Side-chain swaps in a minibinder against an archaeal Rieske protein

The target was a Rieske domain-containing protein from Archaea.

Target sequence: MRWIKTVNITDIKNEEIFSLDLEGREMMLIKKNTEVFALDRICTHERADLSMGFLNEDSVTCPLHLSQFEFETGKALNPPAEGSLKSYKVKIEENVIYVLVD

Starting binder sequence: NDDVLERHTTKPGQIREYRRKIRLNKEIREHNRRQIRELREALKGAGGARAKAIRAYIRAIQNFLKKVKKRMKRERAELRALLQ

All structures and binding outcomes here came from computation, and none was measured.

The first design carried the swaps V4I+E38R. In the binder, V4 of helix 1 lay against target F18 and L20, while E38 of helix 2 had no lasting contact. The pair ranked about level with the starting binder, which remained the current lead. I4 also reached target V7, but R38 found no partner, and binder Q35 and V68 lost their contacts.

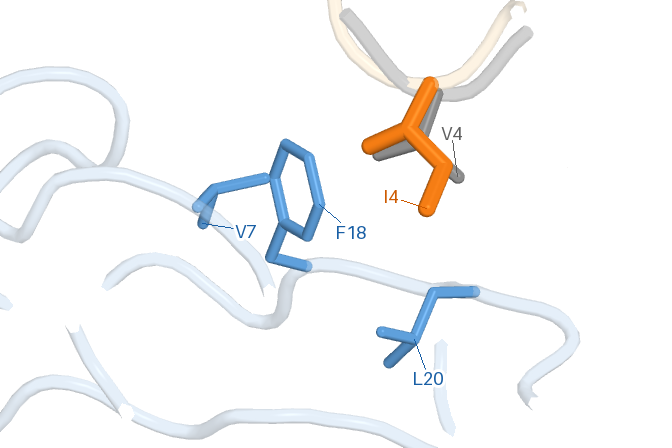
V4I is shown near target V7, F18 and L20, with the old side chain gray, the new one orange and target residues blue. These views use one predicted model apiece and draw its polar contacts as dashes; the text goes by what most predictions agree on, which may be fewer bonds.

V4I was then tried alone, at the same spot beside target F18 and L20. Its predicted effect was neutral, and valine stayed. Isoleucine touched the same residues, suggesting that its extra carbon added little.

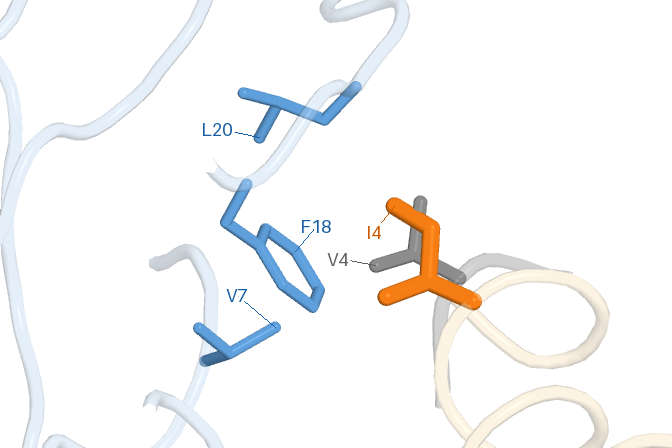
V4I is shown with target V7, F18 and L20.

N1M changed the loop at the binder's N-terminus, where asparagine hydrogen-bonded to the backbone of target D21. The ranking hardly moved, and the swap was dropped. Methionine gave up that bond and rested on target T6, apparently an even trade.

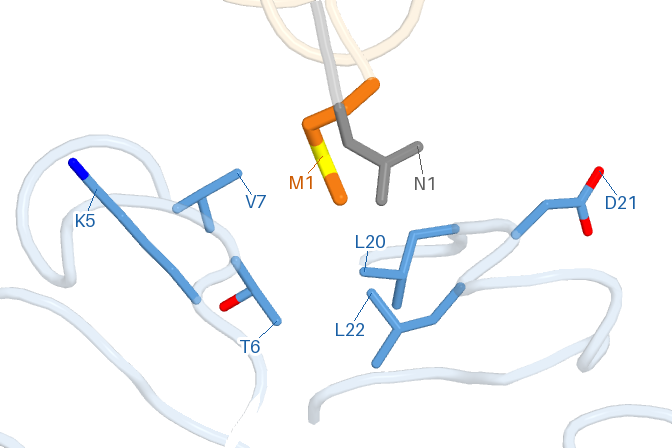
N1M is shown with target residues including T6 and D21.

Q35T replaced a helix 2 glutamine that hydrogen-bonded to the backbone of target L64. It was computed to be neutral and was not kept. The shorter threonine made no stable contact, so the bond probably contributed little.

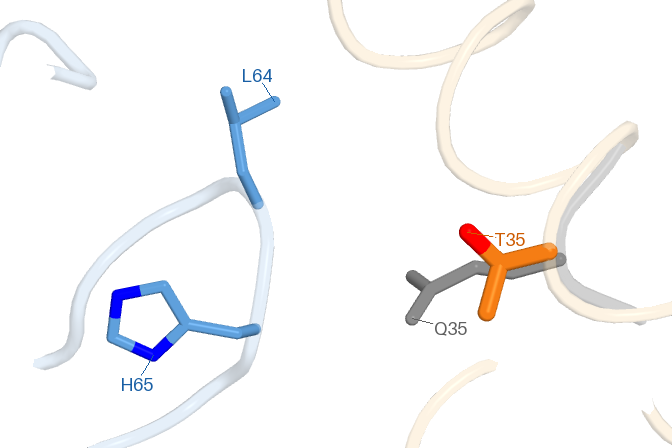
Q35T is shown beside target L64 and H65.

N32H, also in helix 2, altered an asparagine that hydrogen-bonded to the backbone of target P63. This design ranked higher and became the current lead. Histidine preserved the bond and also packed against target L64, although binder Q35 lost its bond there. An imidazole ring offers both hydrogen bonding and a flat surface, which likely suited this target loop.

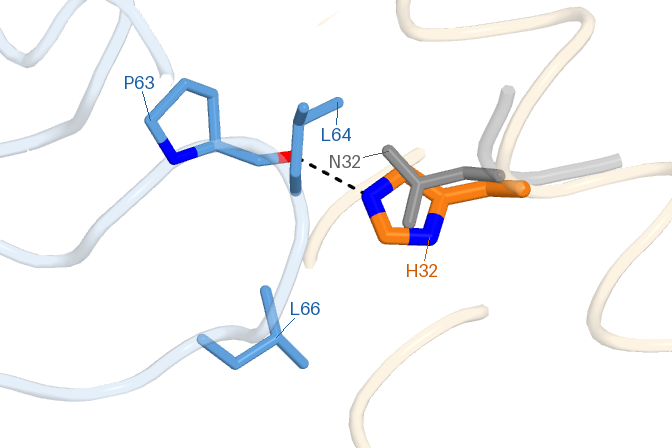
N32H is shown with target P63, L64 and L66.

V68Y enlarged a helix 3 residue that touched target F54. The design ranked about the same as the current lead, so valine remained. Tyrosine contacted target M52, F54 and P63 and hydrogen-bonded to the M52 backbone, and binder Q35 regained its bond. However, binder H31 lost its bond to target L64, and binder F64 and R71 lost packing against target P63 and M52, respectively. The gains may have been cancelled by what the neighbors gave up.

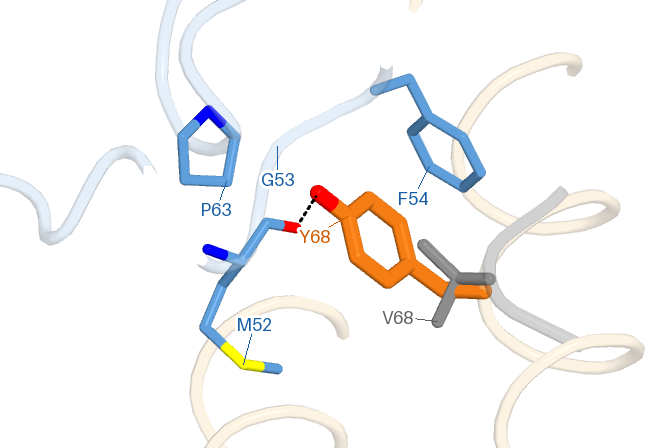
V68Y is shown with target M52, G53, F54 and P63.

R7L+F64Y changed a helix 1 arginine that hydrogen-bonded to the backbone of target S19 and a helix 3 phenylalanine seated against target F54, P63 and L66. The predicted effect was negative, and both were discarded. Binder L7 made no lasting contact and binder L5 came away from target V7, while Y64 kept the old ring's partners. Either the lost bond or a hydroxyl in hydrophobic surroundings could have been responsible.

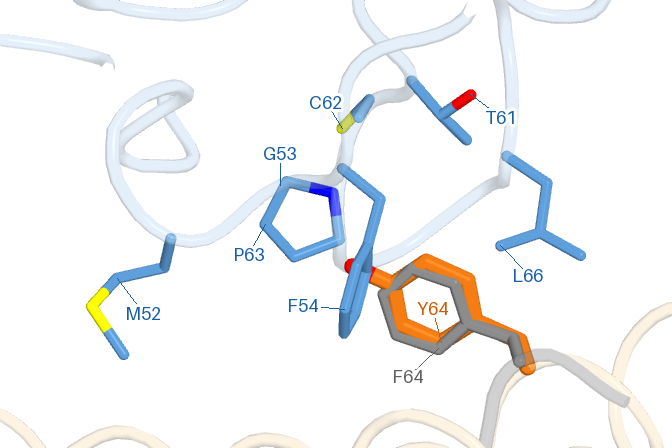
F64Y is shown with target residues including F54, P63 and L66.

H8L replaced a helix 1 histidine that lay against target F18. The swap was computed to be favorable and joined N32H in the current lead. Leucine touched target V7 and D11 as well as F18, although binder L5 no longer met V7. A branched nonpolar side chain probably fitted this largely hydrophobic patch better than the polar ring had.

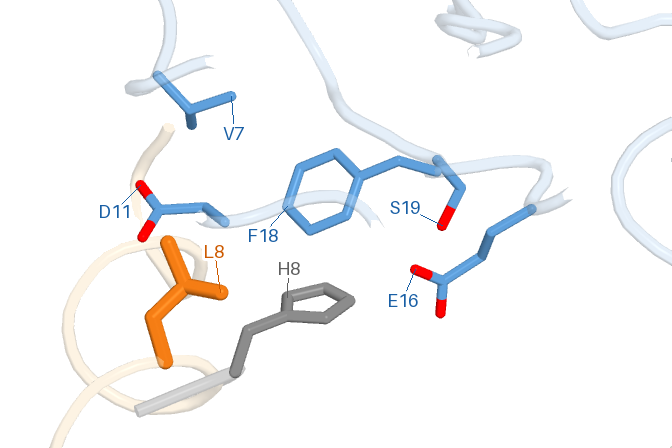
H8L is shown with target residues including V7, D11 and F18.

I28Y+K67M altered helix 2 where it met target M52 and P63, and helix 3 where it met target F54. The design ranked lower and was set aside. Y28 added contacts with target A48 and L64 and a hydrogen bond to the backbone of target D49, while M67 stayed on target F54. Target M52 gained packing from binder K21 but lost it from binder R71. The contacts did not clearly explain the decline, though the bulky tyrosine or the lost charge may have mattered.

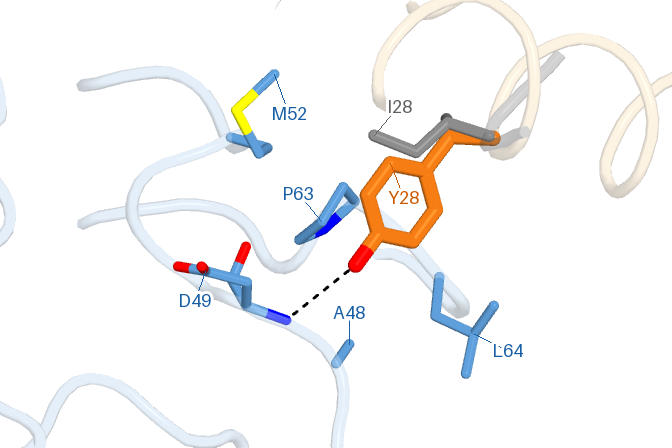
I28Y is shown with target A48, D49, M52, P63 and L64.

F64L+R71F changed two helix 3 residues. F64 sat against target F54, P63 and L66, while R71 hydrogen-bonded to the backbones of target M52 and G53 and lay along M52 and F54. The predicted effect was strongly negative, and the current lead stood. No reliable bound arrangement emerged, so the loss could not be traced to particular contacts.

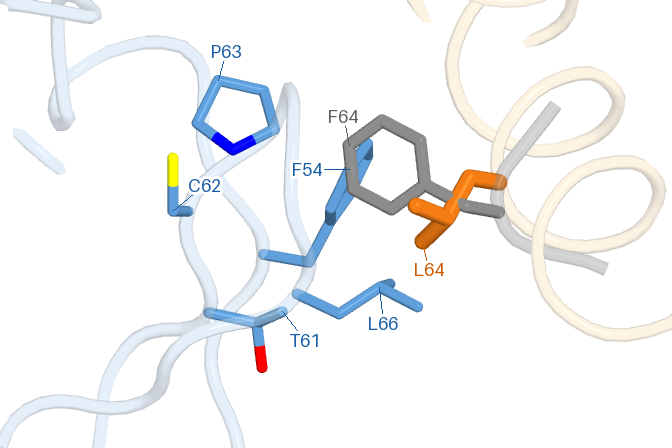
F64L is shown with target residues including F54, P63 and L66.

R71I changed only that arginine, with its bonds to target M52 and G53. This design ranked far lower and was dropped. Isoleucine retained only the contact with target F54, although binder K21 now touched target M52. Arginine's long chain can cover nonpolar surface while its guanidinium group donates hydrogen bonds to backbone carbonyls. Isoleucine lacks both the reach and the donors, which likely explained the large penalty.

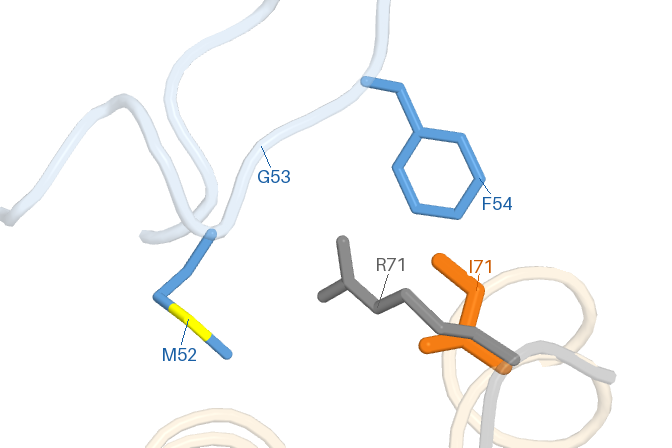
R71I is shown with target M52, G53 and F54.

K52A shortened a helix 3 lysine that had no stable target contact. The ranking was essentially unchanged, and lysine stayed. Alanine made no contact either, as expected away from the interface.

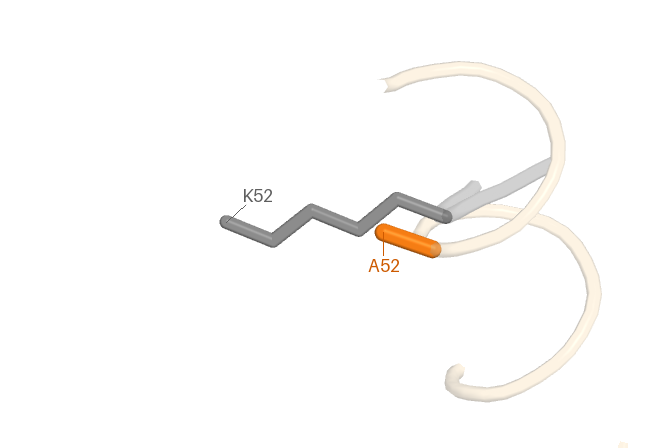
K52A is shown, with no target residue close enough to draw.

H32N+R71H restored asparagine where histidine engaged target P63 and L64, and replaced the arginine that met target M52, G53 and F54. The pair was computed to be highly unfavorable and was not kept. The binder could not be placed on the target with confidence. Given the earlier single swaps at these positions, both changes plausibly contributed.

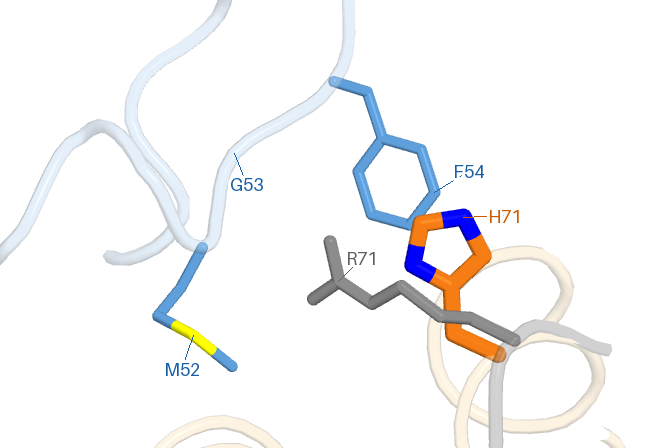
R71H is shown with target M52, G53 and F54.

N1H+L8F changed the terminal asparagine, by now only grazing target D21, and the helix 1 leucine that touched target V7, D11 and F18. The design ranked lower, leaving the current lead in place. Binder H1 found no steady partner, and F8 kept target D11 and F18 but lost V7. Histidine at position 8 had also missed V7, so rings may have fitted less well there, though a cost from N1H could not be excluded.

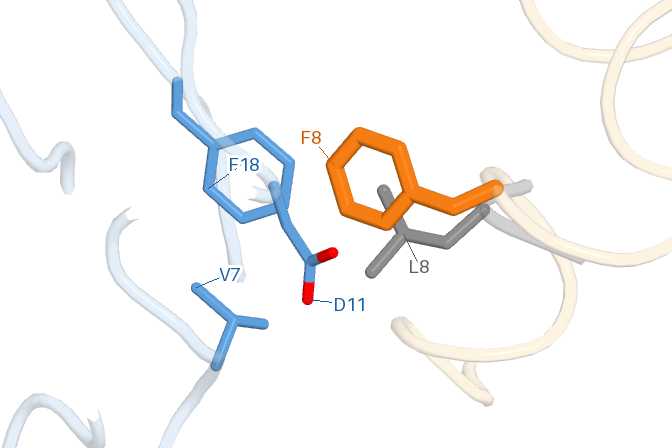
L8F is shown with target V7, D11 and F18.

K66R exchanged one basic residue for another at a helix 3 position without lasting target contact. The predicted effect was negligible, and lysine was retained. Arginine likewise stayed clear of the target.

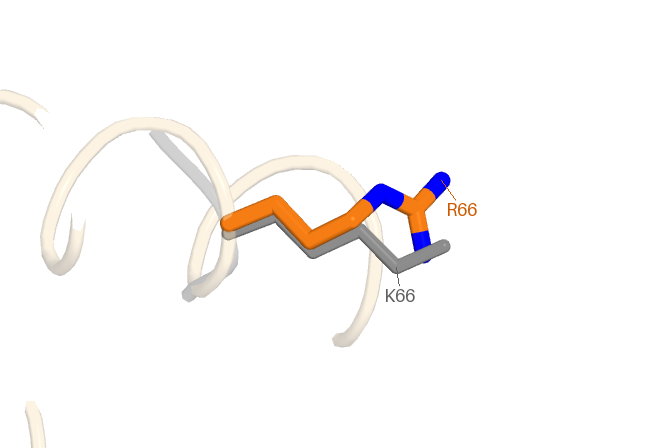
K66R is shown, with no target residue near enough to appear.

E6D shortened an acidic helix 1 residue that did not engage the target. It ranked alongside the current lead and was not adopted. Aspartate kept the charge and gained no partner, so the interface was presumably unaffected.

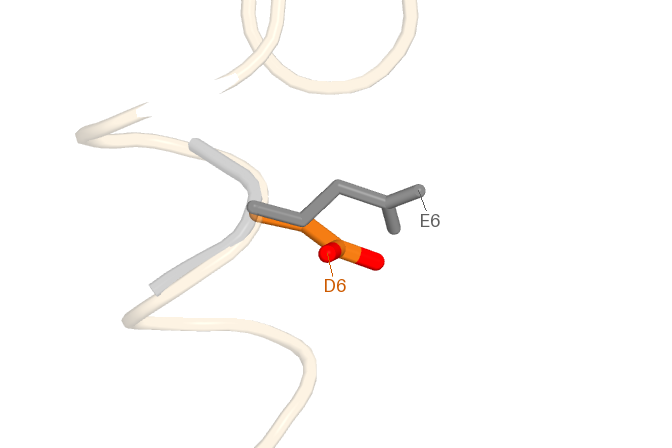
E6D is shown, with no target residue within drawing range.

T9R replaced a helix 1 threonine that had no steady partner on the target. It was computed to make little difference, and threonine stayed. Arginine did form a salt bridge with target D11, but the cost of shedding water and ordering a flexible side chain may have offset the attraction.

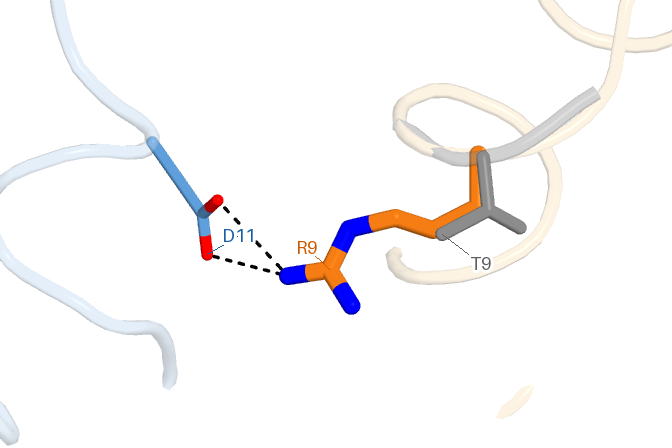
T9R is shown with target D11.

L24A+V68L trimmed a helix 2 residue resting on target M52 and enlarged the helix 3 residue touching target F54. The predicted effect was positive, and both swaps entered the current lead. A24 still met target M52, whereas L68 only brushed target F54. Binder Y57 gained packing against target L66, and binder R71 lost its packing against target M52. The helices may have settled differently, but the contacts gave no clear explanation, and neither swap could be credited alone.

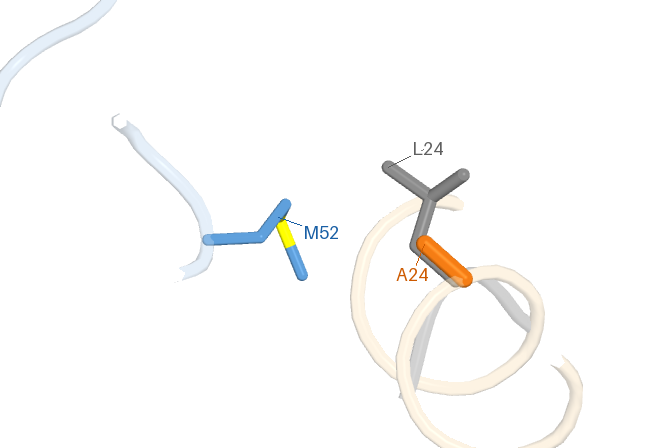
L24A is shown beside target M52.

The best design overall carried H8L+L24A+N32H+V68L. It ranked far higher than the starting binder, and its interface was predicted with confidence.

Final binder sequence: NDDVLERLTTKPGQIREYRRKIRANKEIREHHRRQIRELREALKGAGGARAKAIRAYIRAIQNFLKKLKKRMKRERAELRALLQ

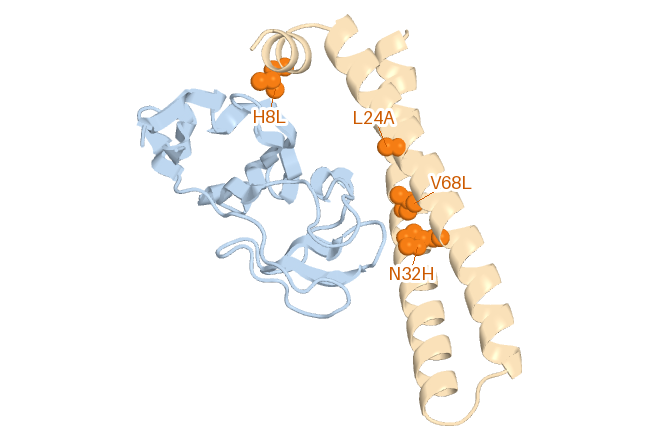
The whole final complex is shown with the target pale blue, the binder pale orange and the side chains that differ from the start as orange spheres.

Taken together, the predictions favored a binder that hydrogen-bonded to the backbone of the target's loops while covering nearby hydrophobic side chains. The clearest preference was for arginine at binder position 71, bonded to target M52 and G53. Histidine was favored at position 32, against target P63 and L64, and leucine at position 8, against target V7, D11 and F18. Alanine at 24 and leucine at 68 were favored as a pair.

Around these, hydrophobic I28 and F64 of the binder covered target M52, F54, P63 and L66, while binder R7, H31 and Y57 supplied further bonds to the target backbone. The predictions argued most strongly against replacing binder R71, and also against R7L+F64Y, I28Y+K67M and N1H+L8F as combinations. Swaps away from the interface brought no predicted gain, and neither a new salt bridge nor a larger side chain with more contacts was enough to ensure one.